# Fitting a minibinder to a bacterial 3-oxoacyl-[acyl-carrier protein] reductase

A protein surface that mixes greasy side chains with exposed backbone poses a double problem: a partner has to cover the nonpolar patches while giving every buried polar group a hydrogen bond. This site on a bacterial 3-oxoacyl-[acyl-carrier protein] reductase, formed by strands and their neighbouring helices and loops, posed that problem for an 89-residue minibinder. All structures and outcomes described here were computed, and none was measured in an assay.

Target sequence: MQLTRSLAVSWAKDGVLANCILPGWVDTPLTRQAREDMPHLDERVTARTPLGRWAKPEEMAGTALFLASPAARFVTGTMIPVDGGYLMRG

Starting binder: GPQPAIIVFRDKDGNPIAEMLFKDINEKEEVVKRIAKFIEDPDNPEFEPGGKISKEQKERIRRVFGKFKSPIEAAEYIYNRFMEMIKSQ

Predicted starting complex, target first:
């Protein structure tokens, strides 16, 4: 067990919180191009995502705003998937 | 395939410090380099949230991450911590 884990936990005591958002499959110009280049990508994404659709880019913003707000003052050192359930279903 | 990620830093009072978008969190070298750059120069506009962080926030970044041997070492620790959480899902 590394001593540095203990030191890194202390960053919250010194007033720095750090979190991560893991977006799922987001509808962007890049991924629209990918759908054109890869047969069946759209069907695979929609079938594997429990919400059955691609996310819109703005759907990442709400969680980012939450994590940057006082409402998240007890949230640190965590990872939040915003993926329509994709990661949980595998 | 690539796994996009957004890393968000905030102070304990709820004021944003930085948001960093990554095209692929699995590209360890690139992710670590960018986090290290933030630690060295947290005022850099590339780290949003679209404004200069306060002198106090800058001092907190230095105090917290200056405990490591180098900015790269601090960034590697942060990266590994998040990857542990991602893999434990």
């Amino acid at each position: 067990m590394q001593l540095t884990r203990s030191l890194a936990v202390s960053w919250a005591k010194d007033g720095v919180l750090a979190n991560c958002i893991l977006p799922g499959w987001v509808d962007t110009p890049l991924t629209r191009q990918a759908r054109e280049d890869m047969p069946h990508l759209d069907e695979r994404v929609t079938a594997r995502t429990p919400l059955g659709r691609w996310a819109k880019p703005e759907e990442m913003a709400g969680t980012a705003l939450f994590l940057a707000s006082p409402a998240a003052r007890f949230v640190t050192g965590t990872m939040i998937p915003v993926d329509g359930g994709y990661l949980m279903r595998g | 395939g690539p796994q996009p990620a957004i890393i968000v830093f905030r102070d304990k009072d709820g004021n944003p410090i930085a948001e960093m978008l990554f095209k692929d969190i699995n590209e360890k070298e690139e992710v670590v380099k960018r986090i290290a750059k933030f630690i060295e120069d947290p005022d850099n506009p590339e780290f949003e949230p679209g404004g200069k962080i306060s002198k106090e926030q800058k001092e907190r970044i230095r105090r917290v991450f200056g405990k490591f041997k180098s900015p790269i070492e601090a960034a590697e620790y942060i990266y590994n911590r998040f990857m542990e959480m991602i893999k434990s899902q």

In the starting model, the binder's first strand paired with the target's strand through backbone hydrogen bonds to L17, N19 and I21. The binder's second and third helices covered the adjoining surface, including target W11. In each round, a script mutated the best design so far, called the working design, and the variant was compared with it.

## Round 1: P4→A

Binder P4, in the loop before the first strand, rested against target P23. Due to P4→A, the predicted interaction was essentially undisturbed, and the mutation was not kept.

Alanine still met target P23, while binder P2 picked up a contact with target W25. A small nonpolar group apparently served here as well as the proline ring.

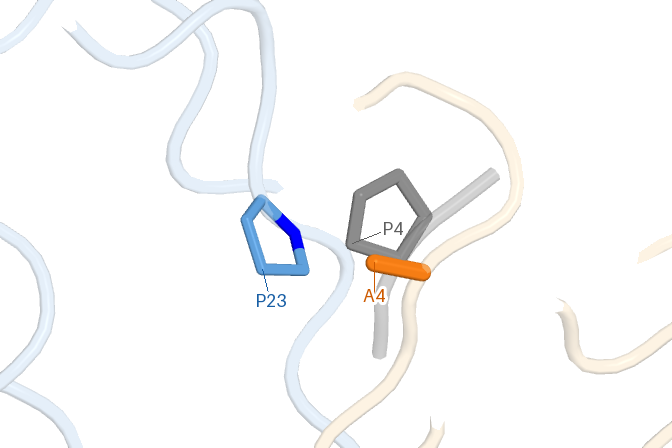
Binder P4→A beside target P23, with the old side chain in gray, the new one in orange and target residues in blue. These views use one predicted model apiece and draw its polar contacts as dashes; a bond that most other predictions lack is treated as absent in the text.

## Round 2: Y77→F

Binder Y77, on the third helix, only grazed target W11. Modelled engagement of the target by the Y77→F variant persisted about unchanged, so tyrosine stayed.

Phenylalanine packed against target T4 and W11, and binder R10 gained a hydrogen bond to the backbone of target S69. Neither brought a clear benefit, and the tyrosine hydroxyl seemed dispensable.

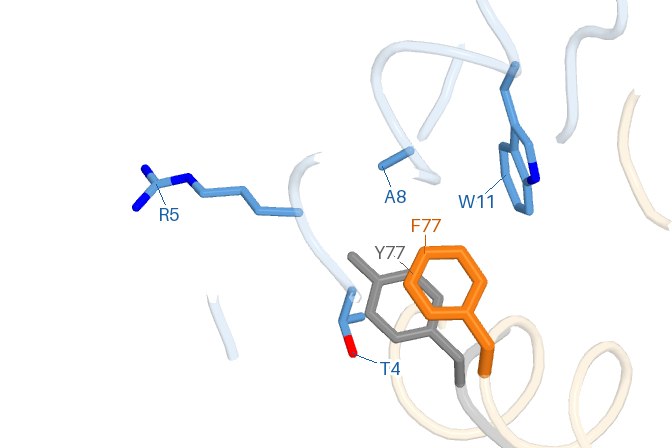
Binder Y77→F with target T4, R5, A8 and W11.

## Round 3: Y77→M/Q89→K

Binder Y77, at the edge of target W11, was changed along with the terminal Q89, which lay against target M79 and L87. Following Y77→M/Q89→K, the binder was expected to bind about as tightly as the working design, which remained in place.

Methionine reached target L7, lysine merely brushed target L87 and M88, and binder R81 formed a hydrogen bond to the backbone of target G77. Either both positions were tolerant, or small gains and losses cancelled.

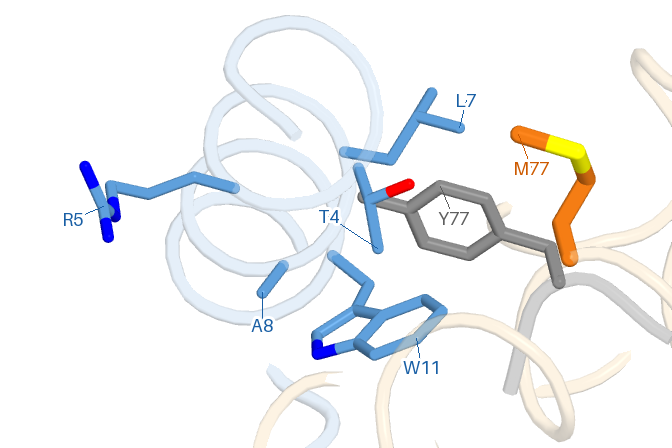
Binder Y77→M with target T4, R5, L7, A8 and W11.

## Round 4: R60→K

Binder R60, on the second helix, leaned on the target's loop residue G15. Against the target, the R60→K variant was predicted to perform better, and it became the working design.

Lysine made only glancing contact with target D14, G15 and V16, while binder R10 gained a hydrogen bond to the backbone of target S69. That bond had also appeared in round 2 without benefit, so the contacts did not explain the gain. A slimmer side chain that retained the positive charge may have fitted more easily near target D14.

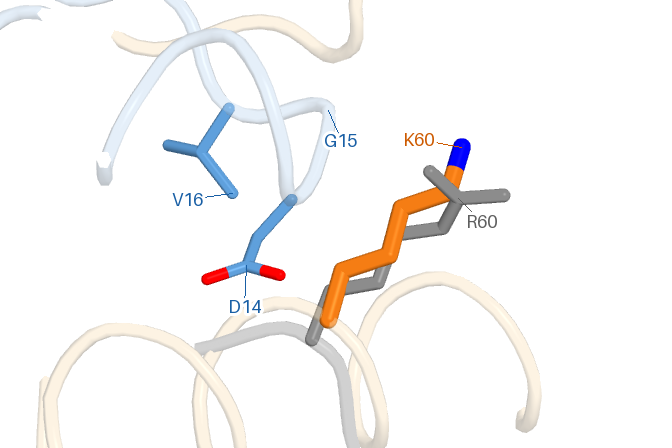
Binder R60→K with target D14, G15 and V16.

## Round 5: E19→R/K60→E

These mutations reversed the charges of binder E19, on the second strand and scarcely touching target A64, and binder K60, near target D14. Due to E19→R/K60→E, the predicted interaction was severely undermined, and the pair was discarded.

The model could no longer place the binder reliably. Repulsion between the new glutamate and target D14 was a plausible cause, although the arginine could also have contributed.

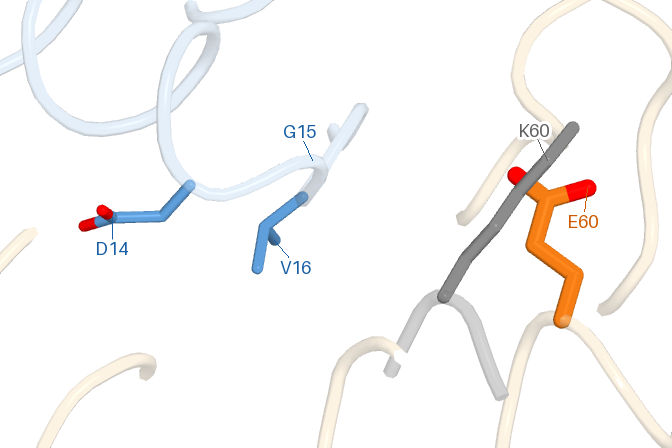
Binder K60→E with target D14, G15 and V16.

## Round 6: V8→E/F82→N

Binder V8 paired its backbone with target N19 and packed against target L67 and A68. Binder F82, on the third helix, covered target A18, N19 and C20. Computed engagement by the V8→E/F82→N variant waned sharply, and neither mutation was kept.

No dependable binding arrangement emerged. Both mutations put polar groups where nonpolar ones had packed, and burying such groups without partners is costly. Their separate effects could not be distinguished.

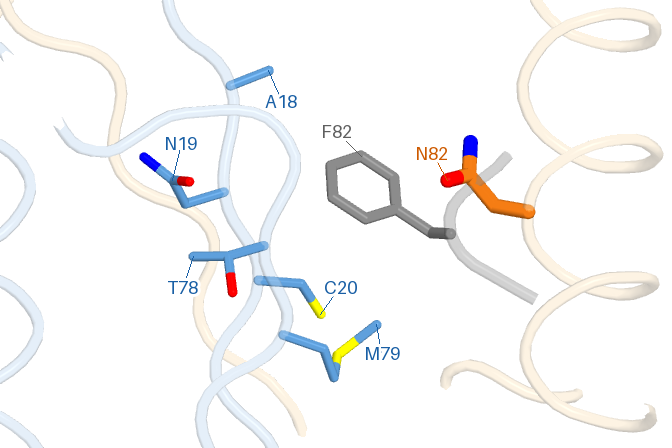
Binder F82→N, overlaid on the earlier design's pose, with target A18, N19, C20, T78 and M79.

## Round 7: K67→I

Binder K67, in a loop, formed a hydrogen bond with target S10 and a salt bridge with target D14. Following K67→I, the binder was expected to hold the target less tightly, so lysine was retained.

Isoleucine packed against target L7 but could make neither polar interaction. The new hydrophobic contact was probably too little compensation for losing a well-matched charge.

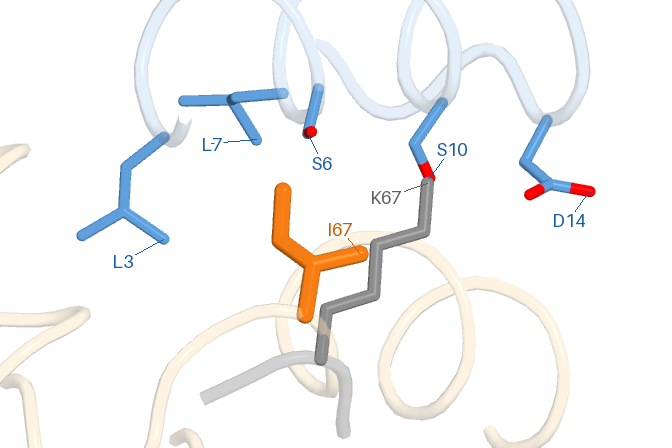
Binder K67→I with target L3, S6, L7, S10 and D14.

## Round 8: V8→I/P16→V/R63→K

Binder V8 sat against target L67 and A68, the binder's loop residue P16 skimmed target A68, and R63 on its second helix just reached target D14. Against the target, the V8→I/P16→V/R63→K variant was predicted to perform worse than the working design and was set aside.

The new contacts looked reasonable. Isoleucine kept the strand pairing and met target A64 and L67, valine packed on target A68, and lysine formed a salt bridge with target D14. They did not account for the decline, which might have involved losing proline's restraint on the loop.

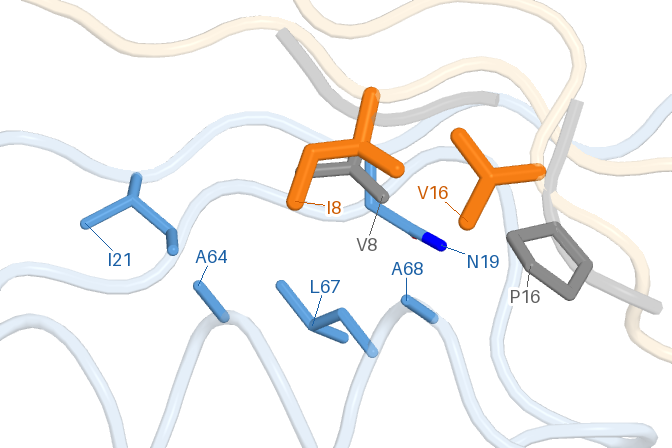
Binder V8→I/P16→V with target N19, I21, A64, L67 and A68.

## Round 9: K60→M/R63→H/M85→W

Binder K60 and R63 both hovered near target D14, while M85, on the third helix, packed against target G77, T78 and M79. Due to K60→M/R63→H/M85→W, the modelled interaction was greatly weakened, and the working design stood.

The variant had no trustworthy position on the target. Reduced positive charge near target D14 or crowding by the tryptophan could have been responsible, but neither was tested alone.

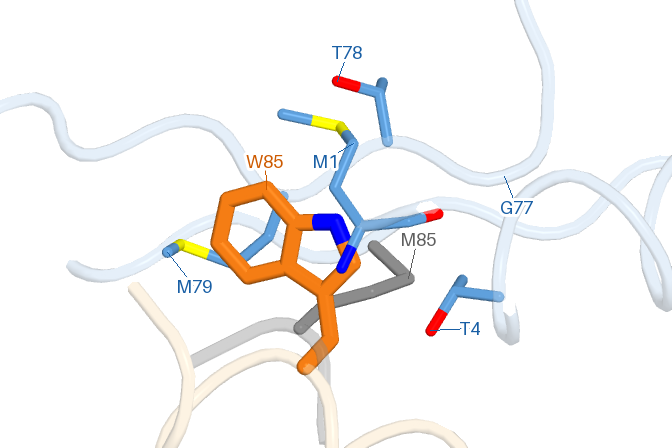
Binder M85→W with target M1, T4, G77, T78 and M79.

## Round 10: A5→L

Binder A5, on the first strand, made only marginal contact with the target stretch from C20 to P23. Predicted engagement by the A5→L variant intensified, and it became the working design.

Leucine packed against target C20 and L22, probably filling nonpolar space that alanine was too short to reach. The gain came despite lost contacts between binder F82 and target A18, and between binder I86 and target L22.

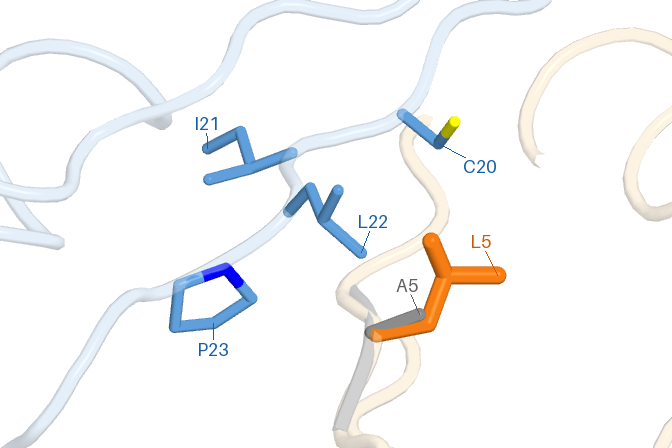
Binder A5→L with target C20, I21, L22 and P23.

## Round 11: F68→Y/R81→W/M85→E

Binder F68, in a loop, and R81, on the third helix, had no consistent contact with the target, whereas binder M85 lay on target G77 and T78. Following F68→Y/R81→W/M85→E, the binder was expected to bind more tightly, and all three mutations were carried forward.

Tyrosine formed a hydrogen bond with target W11. The new tryptophan spread across target T4, A8, W11, A18, N19, C20 and G77, and glutamate made a salt bridge with target R5 while touching target M79. Binder R63 lost its polar contacts with target D14. Broad aromatic burial and new polar pairings offered a likely explanation, but no single mutation could be credited.

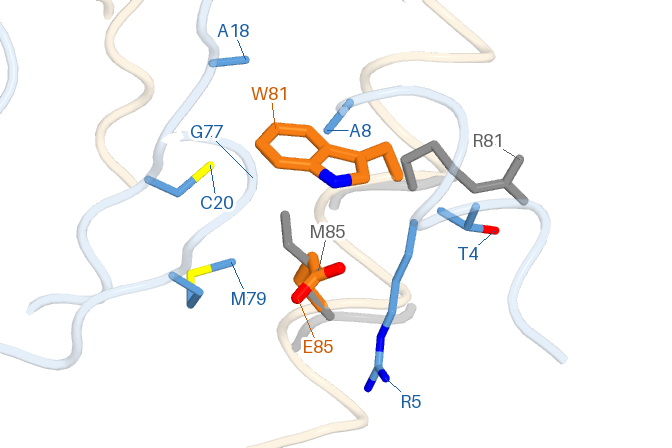
Binder R81→W/M85→E with target T4, R5, A8, A18, C20, G77 and M79.

## Round 12: V8→I

Binder V8 still paired with target N19 and lay against target L67 and A68. Against the target, the V8→I variant was predicted to perform on par with the working design and was not adopted.

Isoleucine preserved those contacts and added one with target A64. The site seemed to accept either branched hydrophobic residue, which suggested that the decline in round 8 had involved the other mutations.

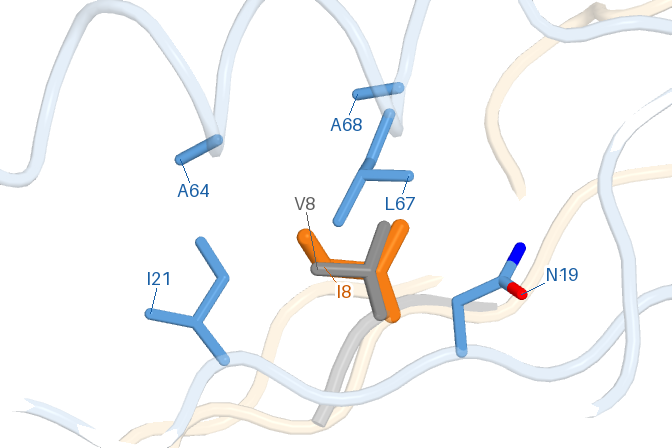
Binder V8→I with target N19, I21, A64, L67 and A68.

## Round 13: D11→M

Binder D11, at the end of the first strand, lightly touched target G15 and L17. Due to D11→M, the computed interaction was badly undermined, so aspartate stayed.

Methionine packed on target V16, but contacts shifted elsewhere: binder I7 left target C20, and binder W81 left target N19. Aspartate often stabilizes turns, so it may have been shaping the binder's following loop. A residue with little direct contact could evidently still matter.

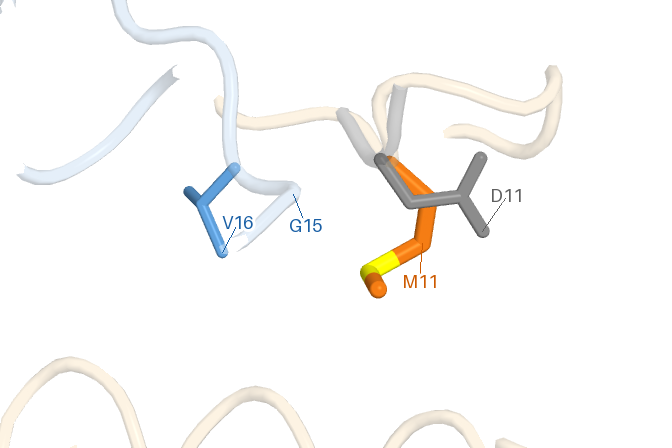
Binder D11→M with target G15 and V16.

## Round 14: V8→I/E48→R

Binder V8, against target L67 and A68, was mutated together with E48, a binder loop residue that made no lasting contact with the target. Modelled engagement by the V8→I/E48→R variant intensified, and it became the working design.

Isoleucine again reached target A64, while arginine stayed clear of the interface. Because V8→I alone had been neutral on the same design, the gain appeared to depend on E48→R, alone or in combination. The contacts did not reveal why, and an effect on the binder's fold or overall charge was only a possibility.

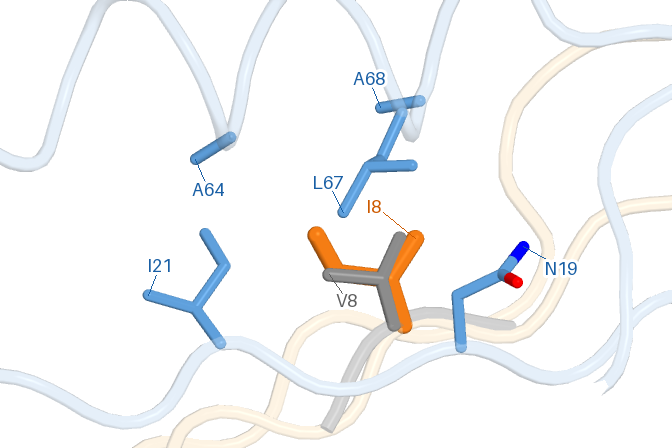
Binder V8→I with target N19, I21, A64, L67 and A68.

## Round 15: F9→K

Binder F9, on the first strand, packed against target V16 and A18. Following F9→K, the binder was expected to bind far less tightly, and the mutation was dropped.

The model found no convincing way to seat this variant. Replacing the aromatic ring with a charged chain probably both removed packing and pushed an unpaired charge into a nonpolar patch.

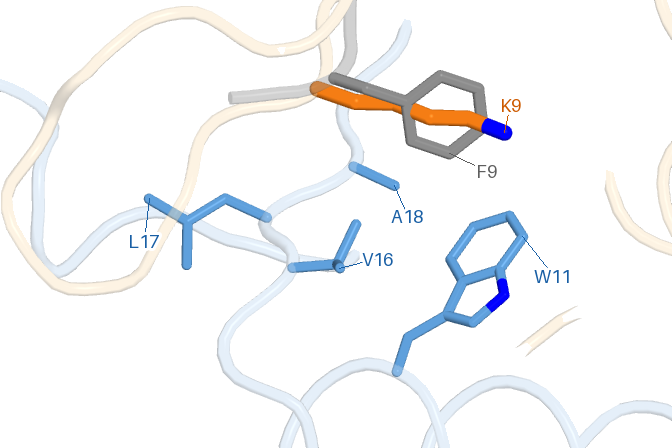
Binder F9→K with target W11, V16, L17 and A18.

## Round 16: P4→I/I6→M

Binder P4 touched target P23, and binder I6 met target I21 through both backbone hydrogen bonding and side-chain packing. Against the target, the P4→I/I6→M variant was predicted to perform far worse than the working design and was rejected.

Both new residues kept those contacts, and methionine also reached target A64. Farther away, binder Y68 lost its hydrogen bond to target W11, and binder W81 lost contact with target A18 and N19. The pair may have shifted how the binder sat, though the responsible mutation was not isolated.

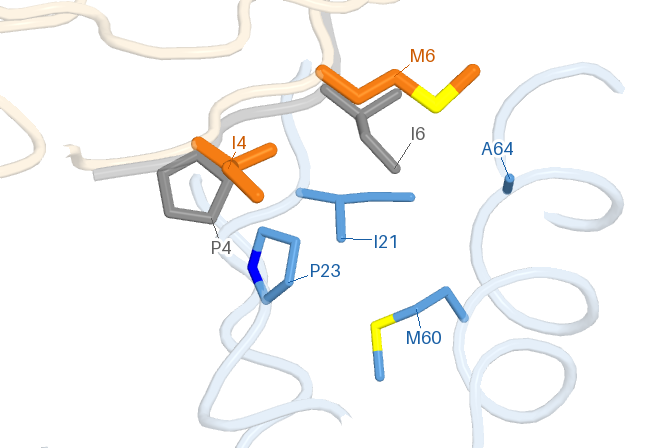
Binder P4→I/I6→M with target I21, P23, M60 and A64.

## Round 17: F65→L

Binder F65, on the second helix, packed against target W11. Due to F65→L, the predicted interaction was strongly undermined, and phenylalanine was retained.

Leucine made no steady contact with the target. Nearby, binder V64, Y68 and Y77 lost their respective contacts with target V16, W11 and L7. The larger, flat ring probably supported this whole cluster.

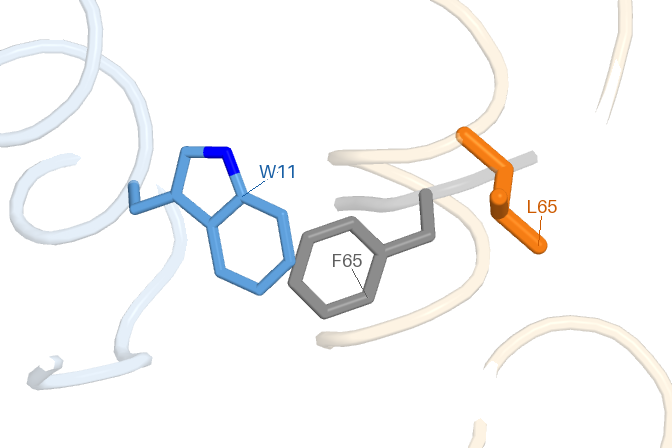
Binder F65→L with target W11.

## What this target wants from a binder

The best design came from round 14 and carried A5→L/V8→I/E48→R/R60→K/F68→Y/R81→W/M85→E. It was predicted to bind far better than the starting design, with a confidently modelled interface.

Final binder: GPQPLIIIFRDKDGNPIAEMLFKDINEKEEVVKRIAKFIEDPDNPEFRPGGKISKEQKEKIRRVFGKYKSPIEAAEYIYNWFMEEIKSQ

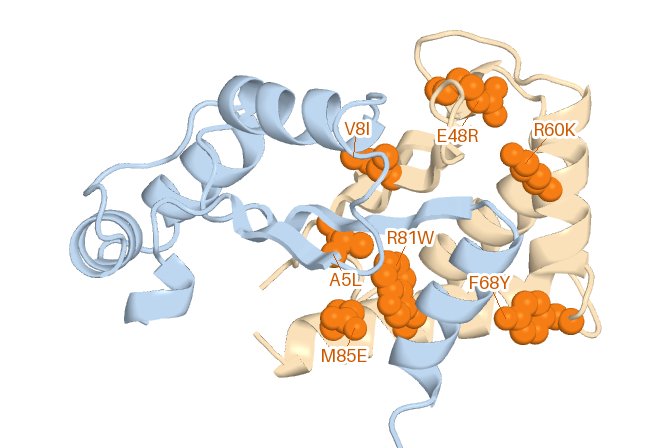
The final complex, with the target in pale blue, the binder in pale orange and side chains that differ from the start as orange spheres.

The predictions favored a binder strand whose positions 6, 8 and 10 paired with the backbone of target I21, N19 and L17. Its side chains were best kept largely nonpolar, with leucine at 5, isoleucine retained at 6, valine or isoleucine at 8, and phenylalanine at 9. Around target W11, the models favored the binder's aromatic F65, along with Y68 and W81, which arrived together with E85. Near target D14, they favored lysine at binder positions 60 and 67. Binder position 77 was more forgiving.

The predictions argued against polar or charged replacements in the nonpolar patches, removing positive charge near target D14, shrinking binder F65, and trading binder D11 for methionine. Extra contacts alone were a poor guide, since several variants gained them locally while losing others across the interface.